User: The target is an isochorismatase-like domain-containing protein from Nonomuraea.

Target sequence: MIALLVIDAQQEYSRTGALPVERFDQAISNIKRLLETARSSDVATVVHVRHISKVPGDRSFDAGSPGIDFVDEVRPAPDETVLTKHYIGSFSNPDLDRFLRSRQVDRVVICGFTSFICCDTTAREAVQLGYKVFYVDDAISEFSLGNITAQDLHRTVAAVQGAVFSTVTTTEDAVALLAGKM

Starting minibinder: SEDDVLALKLLDAMYLYAQNGGDNPEFQEELRDFFRLFRRINGSNPEAVRRVRDILRSMFGVDFDEDDLDDDQ

Predicted starting complex, target first:
Amino acid sequence: MIALLVIDAQQEYSRTGALPVERFDQAISNIKRLLETARSSDVATVVHVRHISKVPGDRSFDAGSPGIDFVDEVRPAPDETVLTKHYIGSFSNPDLDRFLRSRQVDRVVICGFTSFICCDTTAREAVQLGYKVFYVDDAISEFSLGNITAQDLHRTVAAVQGAVFSTVTTTEDAVALLAGKM
Amino acid sequence: SEDDVLALKLLDAMYLYAQNGGDNPEFQEELRDFFRLFRRINGSNPEAVRRVRDILRSMFGVDFDEDDLDDDQ
């Protein structure tokens, strides 16, 4: 089985959120394509990961804010698994590995936000847990970090992922994988 | 460049997190060193420094105080 992990596809990263990312619309459009394929596939399962800050009244990802809401275009279907995390790694919620094992998942397809925080960390965790990881480069984005541009971060993270941890792929190829066409 | 070093330090902290979790002293020390360096490189941009402090708190669960950041001997 293949799992599509949609990581932190939440309003906080939209233009009106506290942490707007670059290429948000492109990433959301590609995540939507991945979701549509996974939902119609007998070999795929979907997990949505939601980040919520543990700090009440925090400036980002506050539990009471609209920032934690999923982006409408990619929101979970009623029967899809949603797991909440409070740290950068998605496997910090022990229900994630338990769920994936229960569905006999051996391959994980990662998309969402951001490249250098939750996507990178989740990919590294998954590799250590024995999953084969597919990092969907054009379905992941990020914001700049001071003088380091989002473009430089994007390229650097993808290079590190591809060299050591993941198969770096595209939405087009990941759609084929999720459909069982490899 | 100093920006390349900064990015690699952040990714190294992510590696330590993935191995041992967020309570790992090595992870927290590497993340503190990252933020110290970030503040030195980007000190003329207080909005960028505040934004990174907010990210560390809301996503990493870490809020370094000023005394911890200024004790680099």

All structures and outcomes here are predictions, with no binding measurements behind them.

The first design combines binder mutations L11P, F38Y and M59F. L11 grazes the target around D120 and V157, F38 rests on target L145 and G146, and M59 meets target H51, F61, I117 and the I88 backbone. Is binding up, down or flat?

Model: Down, in the prediction. P11 has no lasting contact and Y38 only brushes G146, although F59 keeps methionine's partners and adds target C118. Proline may disrupt the first helix, but the three effects cannot be separated. The starting design remains the parent.

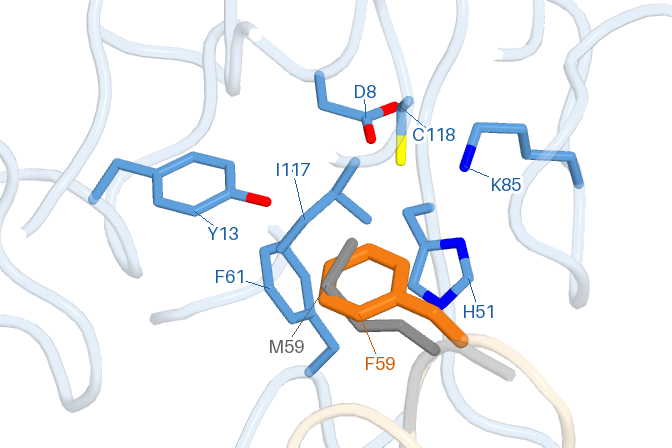
M59F near target H51, F61, I117 and C118, with the old side chain gray, the new one orange and target residues blue. Only one of the repeated predictions is pictured each time, with dashes for its possible hydrogen bonds; a bond that most other predictions lack is treated as absent in the text.

User: Binder D3, early in the first helix, lies against target I148. Is D3K worth synthesizing for tighter binding?

Model: No, it is predicted to bind worse. K3 hydrogen bonds to the target's N147 backbone. Binder A7 and L8 gain target T156, while binder Y17 leaves target I88, G89 and T121. The long, positive side chain may shift the whole helix.

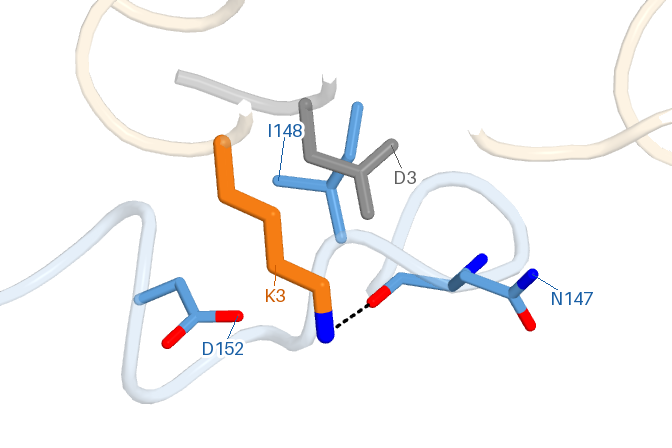
D3K beside target N147, I148 and D152.

User: Binder I41, in the second helix, just grazes target N147. How would I41V change engagement?

Model: It weakens modelled engagement greatly. V41 forms a backbone hydrogen bond to N147, and contacts along the first helix rearrange, with binder Y17 losing target G89 and T121. The missing carbon might matter to the binder's own packing, but the contacts do not explain so large a drop.

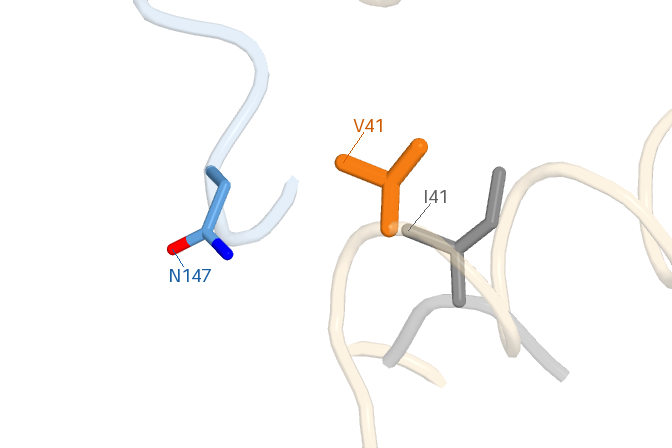
I41V beside target N147.

User: Binder F60, in the third helix, sits against target I88 and I117. How do you rate F60L?

Model: Very harmful to predicted binding. L60 touches only I88, and binder F34 loses target L145. Leucine is still hydrophobic, so its short, branched shape may be what fits poorly here.

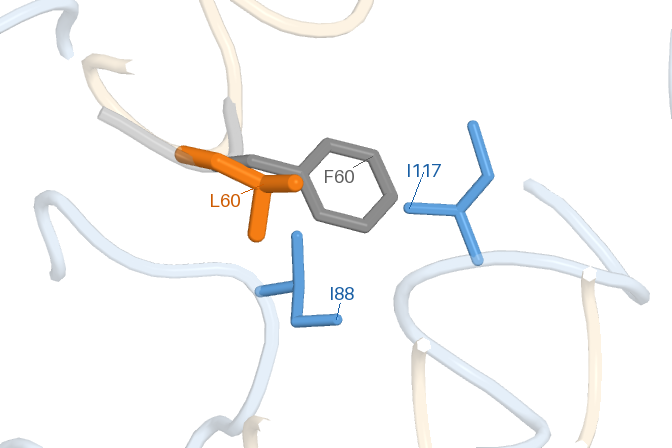
F60L with target I88 and I117.

User: Binder F34, in the second helix, touches target L145. True or false: F34M binds less tightly than the parent.

Model: False; predicted binding is roughly equal. M34 makes no steady target contact, and binder V52 also leaves L145. The ring's contact appears dispensable, but with no gain the parent stays.

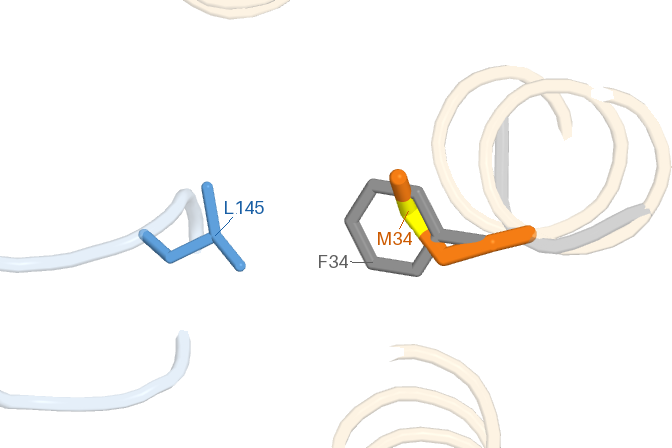
F34M near target L145.

User: Binder L10, in the first helix, leans on target F116. After L10Y, is binding up, down or flat?

Model: The prediction is down. Y10 hydrogen bonds to the F116 backbone in place of leucine's nonpolar contact, and binder A18 loses target R124 and E125. The larger, more polar residue probably seats the helix less well.

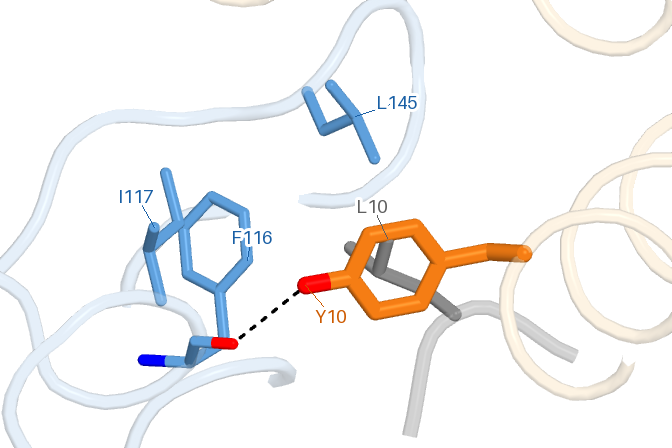
L10Y among target F116, I117 and L145.

User: Binder R57, in the third helix, touches target V55 and forms a salt bridge with D58, close to the target's positive R59. Is R57F worth making?

Model: No, it is expected to bind far worse. No reliable bound arrangement emerges, so new contacts cannot be described. Phenylalanine cannot pair with target D58, which is a plausible cause.

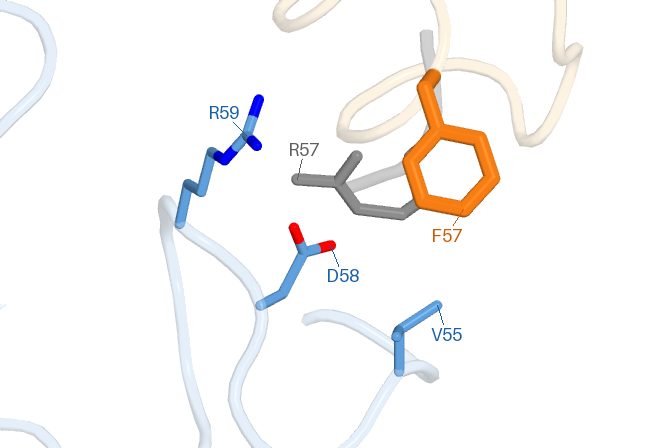
R57F with target V55, D58 and R59.

User: How would R57Q, which puts a neutral polar residue at that same salt bridge, change engagement?

Model: It sharply weakens predicted engagement, again leaving the binder's placement uncertain. Since an aromatic and a polar replacement both fare badly, arginine's charge and reach toward target D58 seem to matter more than any repulsion from R59.

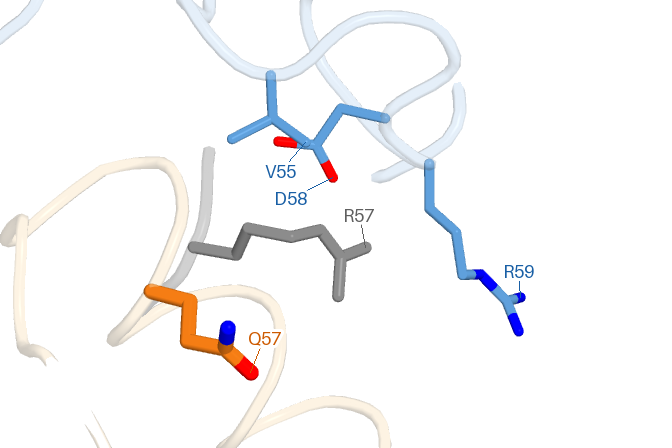
R57Q with target V55, D58 and R59.

User: Binder Y17 touches target I88, G89 and T121. Binder M59 sits among target H51, F61 and I117, and binder F60 against I88 and I117. How do you rate Y17F, M59F and F60M together?

Model: Beneficial, the predictions suggest, and this becomes the parent. F17 moves to target Y87, F59 adds C118 while keeping the backbone hydrogen bond to I88, and M60 retains I88. Binder D4 gains a salt bridge to target R155 and a hydrogen bond to T156.

The ring at 59 may fill its pocket better, with flexible methionine adapting beside it. Still, M59F also appeared in a design predicted to be weaker, and no single mutation can take the credit. Like leucine, M60 lacks the I117 contact, so that loss alone is unlikely to explain F60L.

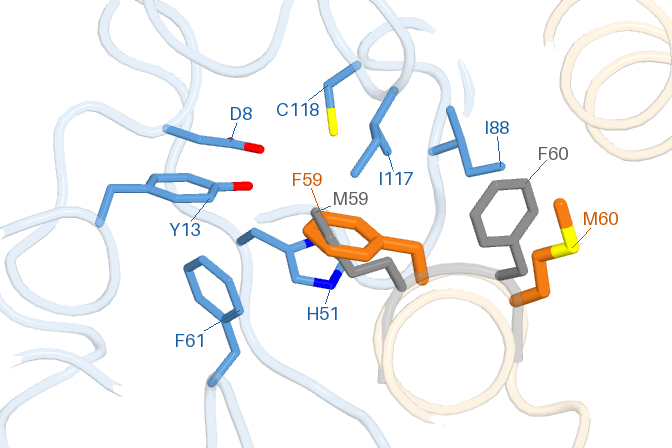
M59F and F60M among target H51, F61, I88, I117 and C118.

User: Binder R50, in the third helix, lies near the like-charged target R59. True or false: R50Q binds less tightly than the parent.

Model: False; computed binding is about the same. Q50 has no stable target contact. The repulsion it removes was presumably mild, and the parent is unchanged.

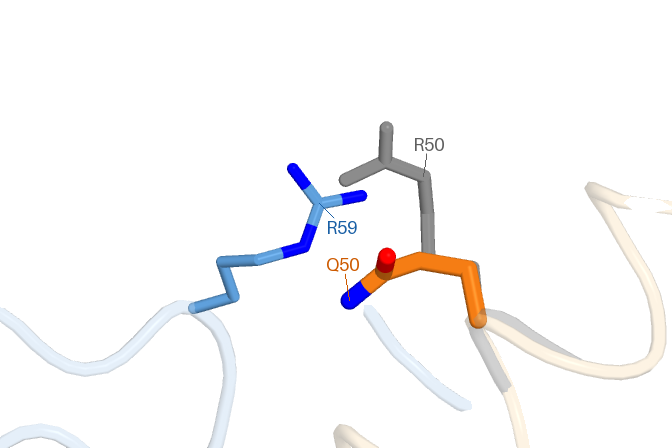
R50Q near target R59.

User: Binder A7, in the first helix, touches target T156. Does A7I send binding up, down or flat?

Model: Up, according to the prediction. I7 keeps T156 and reaches target I148, D152 and L153, though binder L8 loses T156. The larger hydrophobic side chain probably fills space that alanine left empty. A7I is carried forward.

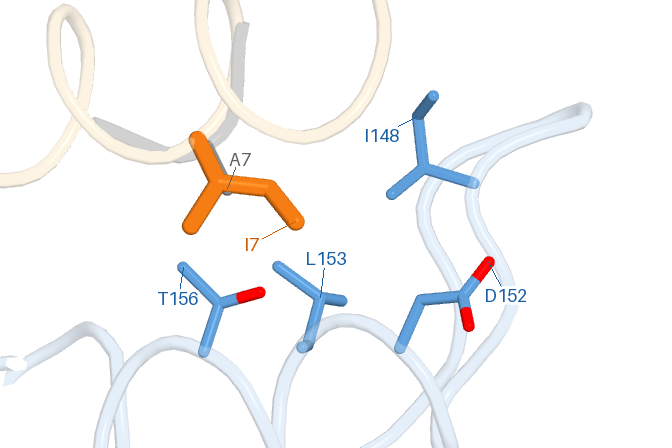
A7I among target I148, D152, L153 and T156.

User: Binder Y15 lies along target R124 and E125 and hydrogen bonds to Q128. Binder A18 skims target T121 and E125, and binder S58 hydrogen bonds to target H51 and S60. Is a design with Y15F, A18P and S58A worth synthesizing?

Model: No, its predicted binding is weaker than the parent's. F15 keeps its neighbors but loses the hydrogen bond, P18 makes no lasting contact, and A58 keeps only the backbone bond to H51. Removing the hydroxyls or putting proline in the helix could each cost something, and this design cannot tell them apart.

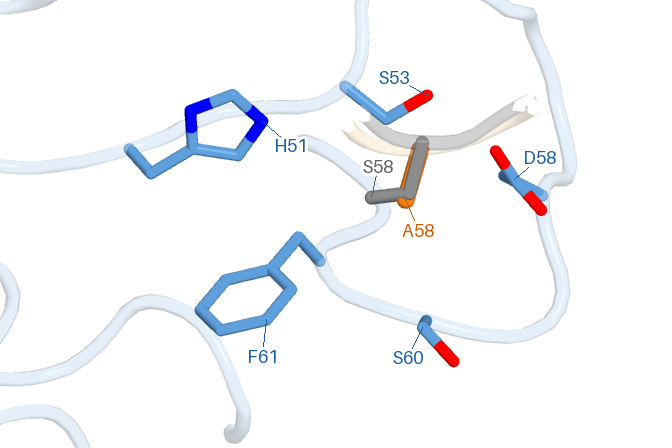
S58A near target H51, S60 and F61.

User: How would Y15Q alone change engagement, given that tyrosine's contacts with target R124, E125 and Q128?

Model: It leaves predicted engagement about unchanged. Q15 touches and hydrogen bonds to R124, while binder D12 loses its salt bridge to that residue. One polar interaction may offset the other, and a ring seems optional here. The parent keeps Y15.

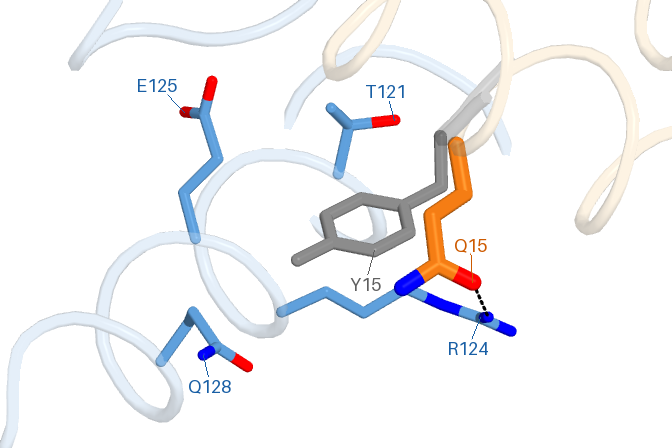
Y15Q with target R124, E125 and Q128.

User: Binder M60 rests against target I88. How do you rate M60G?

Model: It is expected to be harmful. G60 loses I88 and only brushes target H86 and Y87. Glycine probably leaves a gap and loosens the helix. Taken with F60L, this suggests that both bulk and shape matter at 60.

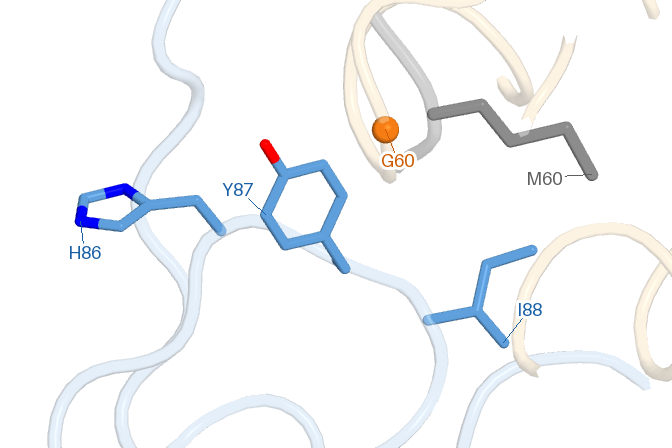
M60G near target H86, Y87 and I88.

User: Binder D3 touches target I148 and sits near the negative D152. True or false: D3N binds less tightly than the parent.

Model: False; binding is predicted to be roughly equal, so D3 stays. N3 only grazes target N147, I148 and D152, while binder F38 picks up I148. The negative charge seems unnecessary, so the earlier D3K result more likely reflects lysine's length or positive charge.

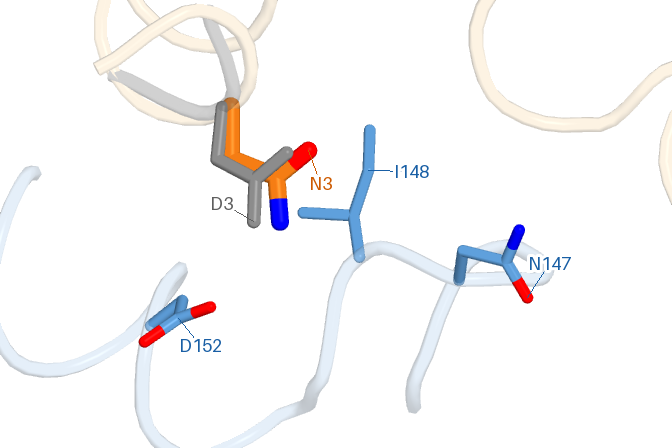
D3N beside target N147, I148 and D152.

User: Binder M14, in the first helix, contacts target I88 and I117. With M14N, is binding up, down or flat?

Model: Up, in the modelled complex, making this the new parent. N14 gives up I117, keeps I88 and hydrogen bonds to the target's F116 backbone. Binder N42 also gains contacts at target G146 and N147, and binder V52 regains L145. A short amide may suit this spot by satisfying a backbone polar group amid hydrophobic side chains.

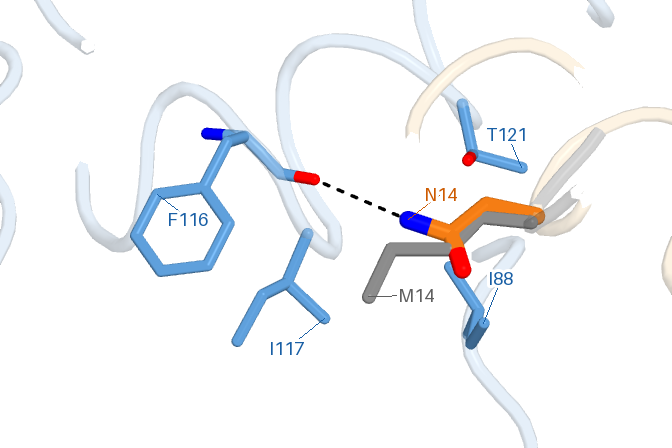
M14N among target I88, F116, I117 and T121.

User: Which design is best overall, and what does this target want from a binder?

Model: The best carries A7I, M14N, Y17F, M59F and F60M. It is predicted to bind far better than the start, with a confidently modelled interface.

Final sequence: SEDDVLILKLLDANYLFAQNGGDNPEFQEELRDFFRLFRRINGSNPEAVRRVRDILRSFMGVDFDEDDLDDDQ

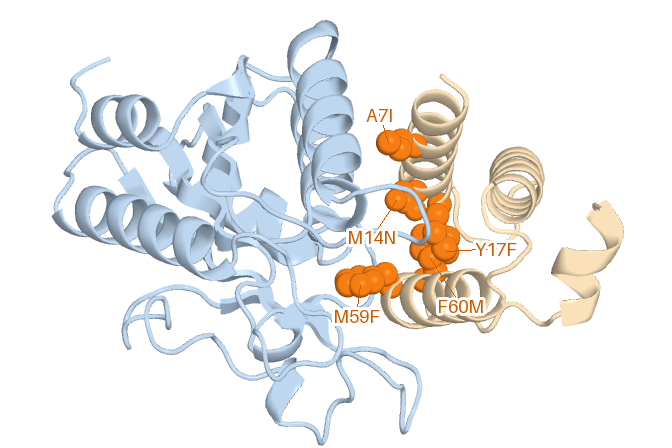
The final complex, with the target pale blue, the binder pale orange and side chains that differ from the start as orange spheres.

On the binder's first helix, the predictions favor a bulky hydrophobic residue at 7 against target I148, L153 and T156, leucine at 10 on target F116, and asparagine at 14 to bond with the F116 backbone. Binder D4 and D12 pair with target R155 and R124, though neither was mutated. On the second helix they favor isoleucine over valine at 41, for unclear reasons.

On the third helix, they strongly favor arginine at 57 facing target D58. They also favor F59 in the pocket of target H51, F61, I117 and C118, alongside M60 on target I88 and F17 on target Y87, although those three are supported only as a set. Binder positions 3, 15, 34 and 50 each tolerate a substitution with little predicted change.

The predictions argue against replacing R57, and against lysine at 3, tyrosine at 10, and leucine or glycine at 60. Proline in the first helix is also suspect, though it appears only alongside other mutations.